The target is a HipA N-terminal subdomain 1 domain-containing protein from Siphonobacter, and the sequence used here may represent a single domain of it.

Target sequence: METYQTLAPAYVELLTKAVGHKNKLEYFNEYREYKATGAPFKGLLKNETGEFLELATGVQIPLSQIISLNNVFFPGYEDYEEVLGMRCSR

The starting design is a 93-residue minibinder: SSYADLSPEERRFLREFIEFLARNLKRYEREAARVAREARSRREVIRRIVRIFRRAKQEFMGDRPYSEELEQLAMQALFYLYERLLAVVKANQ

In silico complex, binder last:
């Protein structure tokens, strides 16, 4: 079993507080495809493989694959702000 | 979400991106490999790779606008390019 990197508590709190709110989430799925979604959050879950954000759609996203929440960039993806700054500026 | 579901505009964009890569990616990868050999910190690596990426994006698209329909595809193409450059750095360290 490979250990996973734990998110700093401030980021976990951002995700938790976002449950029940309108959000813009950018992430990589399991195939390393960029996704942007406004789907509501169901909550956080933890299992033997790690910690996940669960969307109301049933999609489960490893916390390590979250790029940004409401334009706040997550650890490991801060440089992606430069790349995403080239999107349609909306 | 298959290729057959892409609009004509999306198909044209993808073809242009693939052709651009066929002509230019090796040059950018050589530049990224140089960054791997020369850079002395992770911050320097990122700064220099972002610079290469910006030039490549400018060469591919210039200031050409794209529709909101293209946004998802364009972002995926740009992420592919950026991560390809980072992967070259990792492979050469």

The site on the target has two parts. One comprises the strand residues F28 and R32 to A36, together with the loop residue Y31. The other is a helical stretch in which acidic D79 and E82 lie among Y80, V83, L84, G85 and M86. All structures and binding effects described here come from computation and still await testing by experiment. Every mutation is made in the binder, and each mutant is compared with the parent sequence, meaning the best design up to that point.

The first mutant is F53V+Q76T. In the starting design, F53 in helix 2 rests against target V83, while Q76 in helix 3 only grazes target E33 and Y34. The pair is predicted to boost binding greatly, and the mutant becomes the parent sequence. V53 now meets target M86, and T76 lies against target E33 and hydrogen bonds to the Y34 backbone. Elsewhere, binder S2 and R42 gain polar links to target K35 and D79, respectively, although binder R54 loses its salt bridge to target E82. A short hydroxyl side chain plausibly suits the strand backbone, but the gain cannot be assigned to either mutation alone.

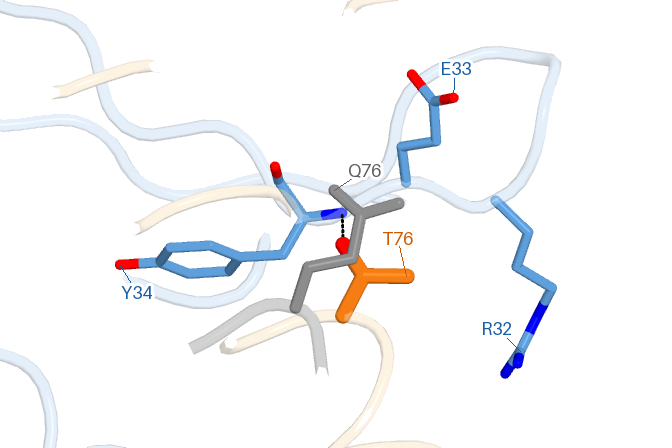
Q76T is shown beside target R32, E33 and Y34, with the old side chain in gray, the new one in orange and target residues in blue. Here and below, any dashes link polar atoms that lie close in one sampled model; the text follows the consensus of the predictions, so the two can differ.

M75Q+F79V alters two hydrophobic residues of helix 3: M75 contacts target Y34, L84, M86 and R87, and F79 contacts target F28 and Y80. The predicted effect is negative. Q75 hydrogen bonds to the backbone of target L84 but gives up M86 and R87, while V79 touches target F28, Y34 and L84 without reaching Y80. The new bond may not repay the loss of nonpolar surface.

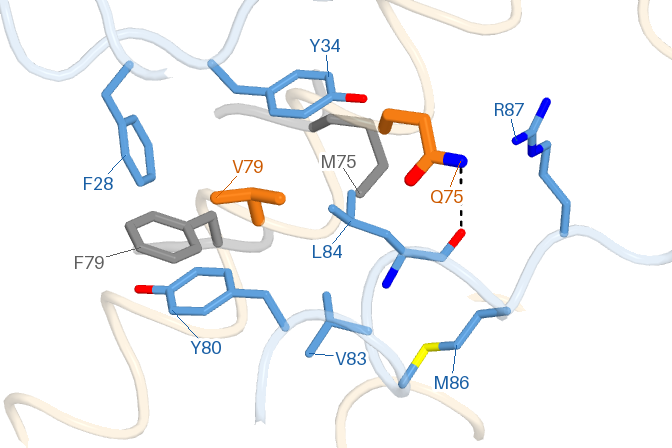
M75Q+F79V is shown among target F28, Y34, Y80, V83, L84, M86 and R87.

R54E reverses the charge of a helix 2 residue that leans on target M86. It is predicted to diminish binding sharply. E54 retains that contact, so a likely cause is repulsion between the new carboxylate and nearby target E82.

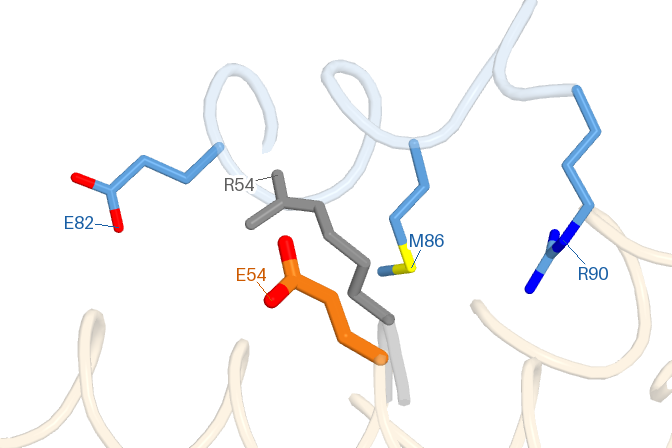
R54E appears with target E82, M86 and R90.

R54L+E71V replaces the same arginine along with E71 in helix 3, which touches target C88 and hydrogen bonds to its backbone. This combination is predicted to be very harmful. L54 merely brushes target E82, and V71 has no lasting contact with the target. Both nonpolar replacements seem to surrender interactions without finding new ones.

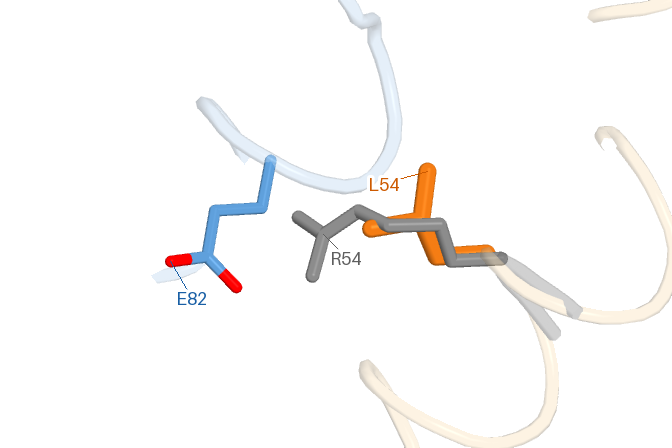
R54L is shown near target E82, with the old binder superimposed on the new pose.

In V50R+Q72V, the original valine in helix 2 sits against target E82 and V83, and the glutamine in helix 3 lies along target Y34 and K35 while bonding to the A36 backbone. The predicted effect is strongly negative. No reliable arrangement of the complex emerges, so crowding at position 50 and loss of the glutamine's hydrogen bond remain conjectures.

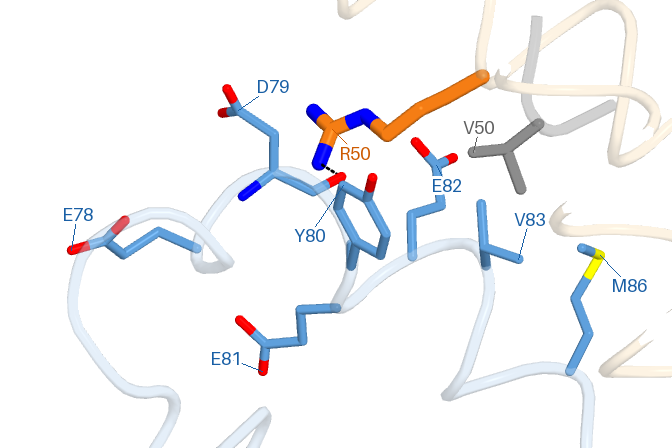
V50R is shown with target E78 through V83 and M86.

V50F changes only the valine facing target E82 and V83. Binding is predicted to diminish greatly. Again the binder cannot be placed with confidence, which suggests that an aromatic ring is too large to fit here against the target helix.

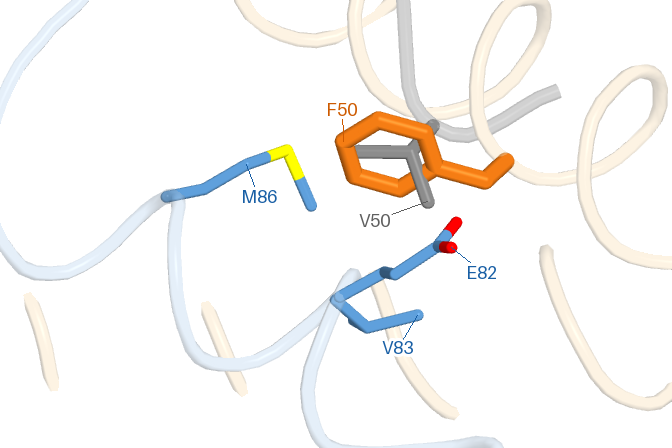
V50F appears beside target E82, V83 and M86.

E83R affects a helix 3 glutamate that forms a salt bridge with target R32 and a hydrogen bond with target Y80. The mutation is predicted to be harmful. R83 preserves the hydrogen bond but not the salt bridge, and placing a positive charge near the target arginine probably adds to the cost.

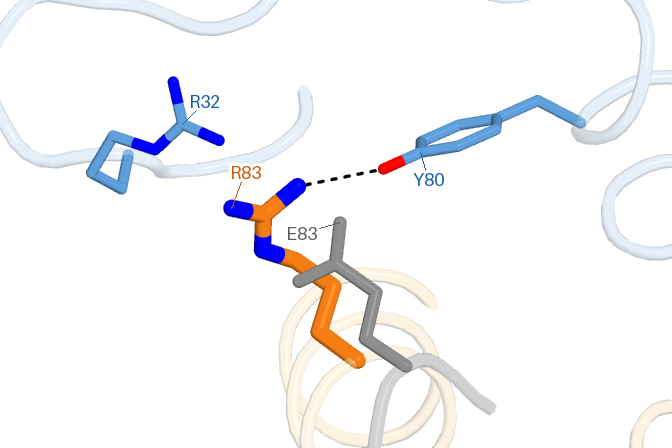
E83R is drawn with target R32 and Y80.

S2N+V50W pairs another replacement of the valine at target E82 and V83 with a change in the binder's N-terminal loop, where S2 makes a backbone hydrogen bond with target E33 and also bonds to K35. A large negative effect is predicted. N2 hardly reaches target E33, W50 retains only target V83, and binder V53 and K57 lose contact with target M86. The tryptophan may wedge the helices apart, consistent with V50F, although S2N could also contribute.

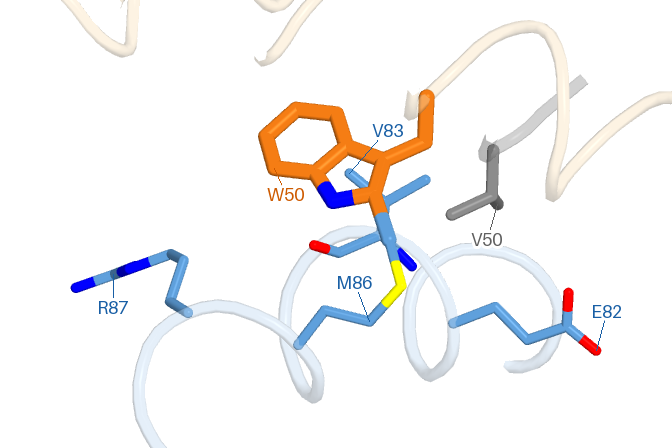
V50W is shown with target E82, V83, M86 and R87.

T76V exchanges a hydroxyl for a methyl group in the residue that touches target E33 and bonds to the Y34 backbone. It is predicted to be very harmful. V76 fits against both target residues but cannot form the hydrogen bond, and binder S2, Q72 and Y80 lose their bonds to the same strand. Because threonine and valine are so alike in shape, the hydroxyl appears to anchor this polar network.

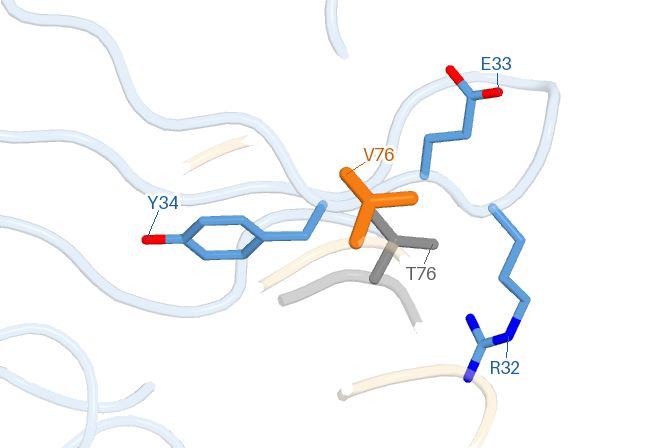
T76V appears alongside target R32, E33 and Y34.

V50A trims the side chain facing target E82 and V83 to a methyl group. The predicted effect is positive, and the mutation joins the parent sequence. A50 keeps both contacts, while binder V53 gains target V83 and binder L78 gains target M86. Given the results with larger residues, a small side chain probably lets the binder settle more closely on the target helix.

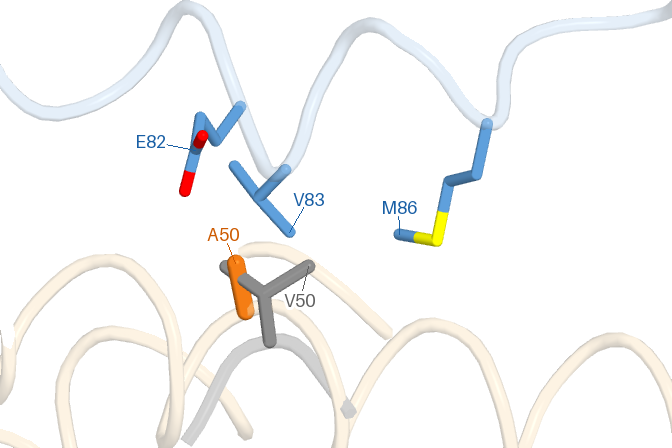
V50A is drawn beside target E82, V83 and M86.

E71I substitutes the glutamate that contacts target C88 and bonds to its backbone. This is predicted to diminish binding. I71 makes only glancing contact with target R87 and S89. Like the valine tried earlier, it has no side-chain group for hydrogen bonding, which may loosen this edge of the interface.

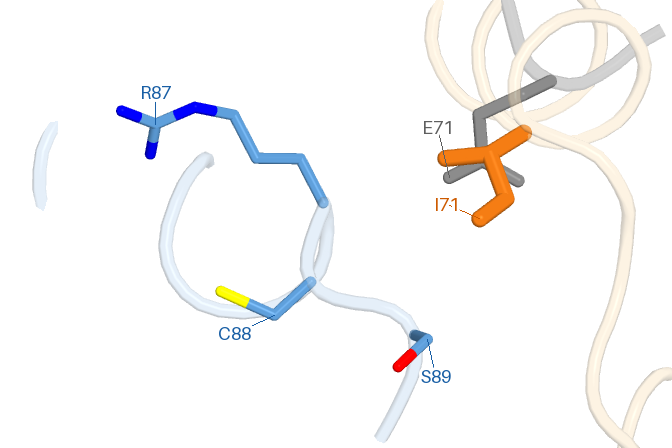
E71I is shown with target R87, C88 and S89.

Y80D concerns the binder's own Y80, in helix 3, which rests on target R32 and hydrogen bonds to its backbone. The change is predicted to be harmful. D80 forms no persistent contact with the target. Although its charge complements arginine, aspartate is presumably too short to span the gap.

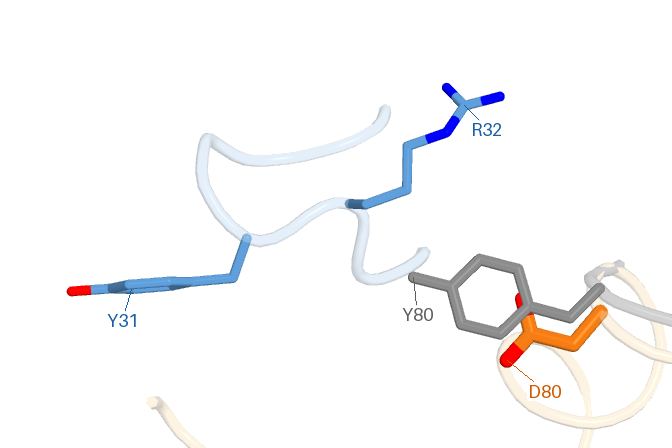
Binder mutation Y80D appears near target Y31 and R32.

Y82V removes another helix 3 tyrosine, one that bonds to the backbone of target D79 and lies against target Y80 and V83. The predicted effect is strongly negative. V82 contacts target Y80, V83 and L84, but the hydrogen bond is gone. Nonpolar contact alone seems insufficient at this position.

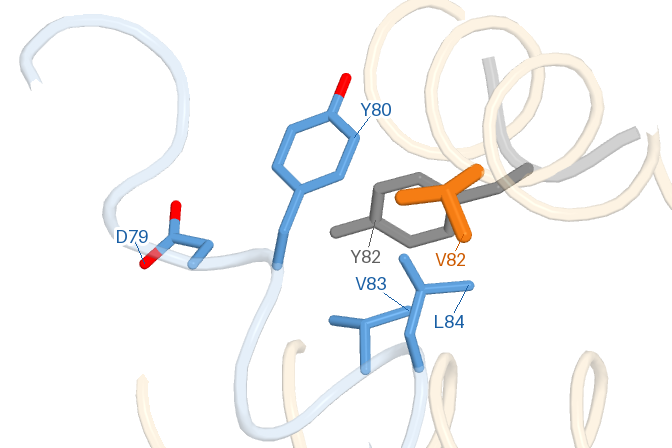
Y82V is shown among target D79, Y80, V83 and L84.

Y82Q puts a polar side chain in place of the same tyrosine, next to target D79, Y80 and V83. It too is predicted to diminish binding greatly. Q82 touches only target V83, and binder E83 loses its salt bridge to target R32. Together, the two replacements suggest that the position needs both the ring's broad surface and the reach of its hydroxyl.

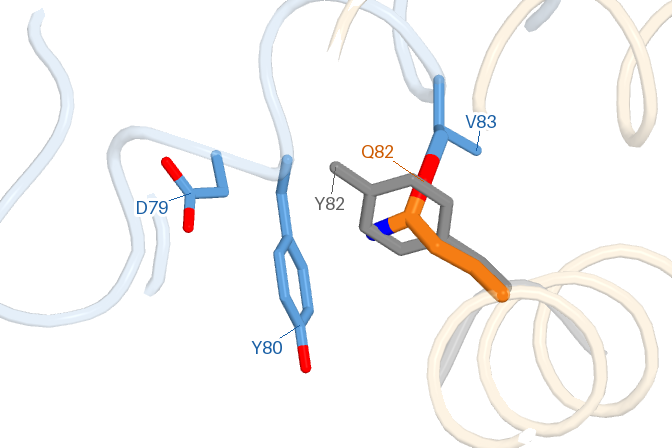
Y82Q is drawn with target D79, Y80 and V83.

Q72I isolates the glutamine that runs along target Y34 and K35 to bond with the A36 backbone. The mutation is predicted to be highly harmful. I72 retains only target Y34, and binder S1 and S2 lose hydrogen bonds to the strand. A branched hydrocarbon apparently cannot replace the long amide side chain, which also fits the earlier mutant containing Q72V.

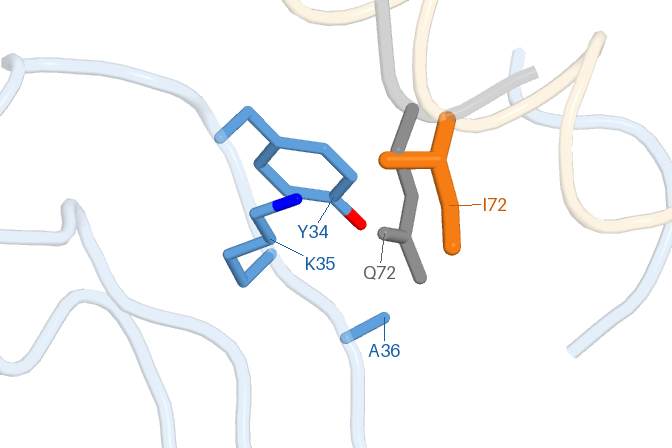
Q72I appears beside target Y34, K35 and A36.

I46T makes a helix 2 residue that presses against target D79 smaller and more polar. The predicted effect is large and negative. T46 still touches that aspartate, while binder A50 loses target V83 and binder S1 and S2 lose hydrogen bonds. The local contacts do not readily explain so large an effect.

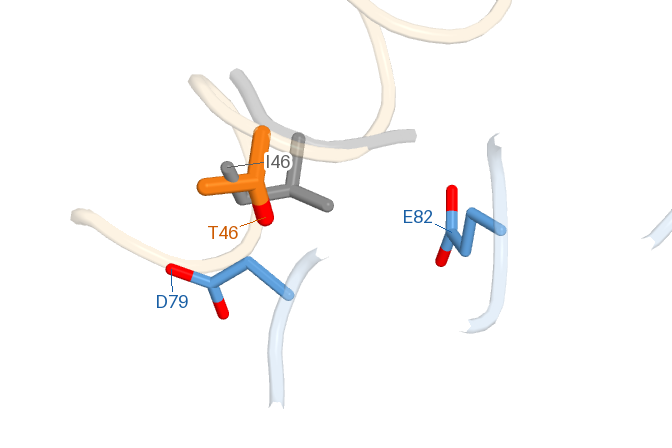
I46T is shown with target D79 and E82.

I46H+T76Y places rings at both parts of the site, replacing the isoleucine on target D79 and the threonine on target E33 and Y34. Binding is predicted to diminish sharply. The modelled complex is too uncertain for contacts to be assigned. Added bulk and loss of the threonine's hydrogen bond are plausible causes, but they cannot be separated.

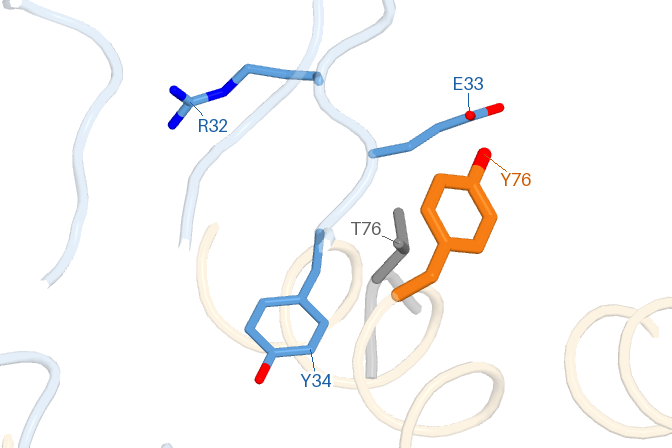
T76Y is drawn alongside target R32, E33 and Y34.

F79L changes the helix 3 residue nestled among target F28, Y34, Y80 and L84. It is predicted to be very helpful and is carried into the parent sequence. L79 keeps the same partners, while binder Y82 shifts its packing from target Y80 to D79 and binder E71 loses its bond to target C88. These contacts alone do not explain the gain. Leucine may fit the hydrophobic patch better than a rigid ring, while retaining reach that valine lacked in M75Q+F79V.

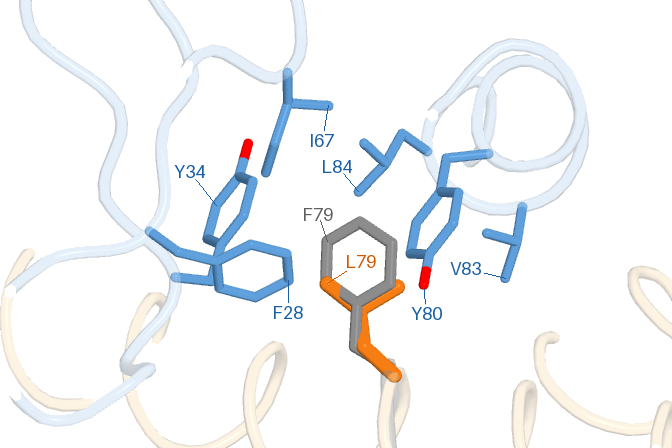
F79L is shown among target F28, Y34, I67, Y80, V83 and L84.

S2H enlarges the loop serine that hydrogen bonds to target E33 and K35. The predicted effect is negative. H2 only skims target Y31 and E33, and binder L73 loses its contact with target E33. As with asparagine earlier, the larger side chain seems unable to reproduce the serine's bonding geometry.

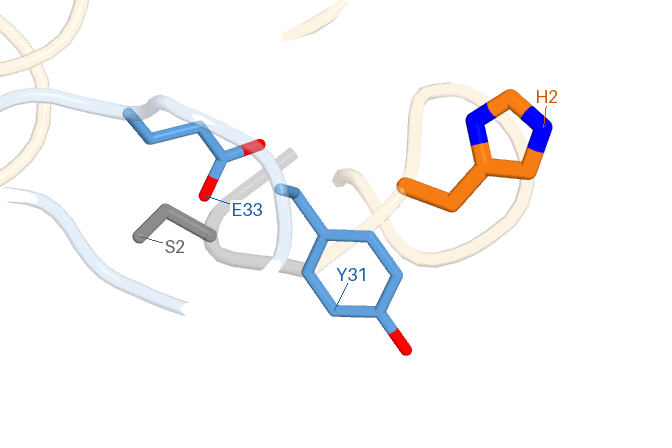
S2H appears near target Y31 and E33, with the old binder superimposed on the new pose.

The best design overall is F53V+Q76T+V50A+F79L. Its interface is modelled with confidence, and its mutations together are predicted to boost binding greatly over the starting design.

Final sequence: SSYADLSPEERRFLREFIEFLARNLKRYEREAARVAREARSRREVIRRIARIVRRAKQEFMGDRPYSEELEQLAMTALLYLYERLLAVVKANQ

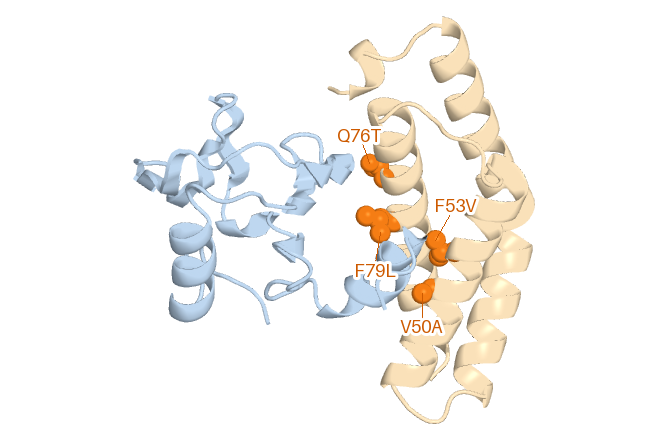
The whole final complex is shown with the target in pale blue, the binder in pale orange and the side chains that differ from the start as orange spheres.

The predictions favor a binder that surrounds a well-fitted hydrophobic center with precisely placed polar groups. At that center, binder L79 covers target F28, Y34, Y80 and L84, with binder M75 alongside. Along the target strand, binder T76, Q72 and Y80 hydrogen bond to the backbone of target Y34, A36 and R32, respectively, supported by a small serine at binder position 2 and by the salt bridge from binder E83 to target R32. Against the target helix, the preferred binder residues are isoleucine at 46, alanine at 50, arginine at 54 and tyrosine at 82, with V53 present but never tested alone. The changes to avoid, according to the predictions, are bulk at 50, charge reversal at 54 or 83, shorter side chains at 46, 80 or 82, and nonpolar replacements at 71, 72 or 76.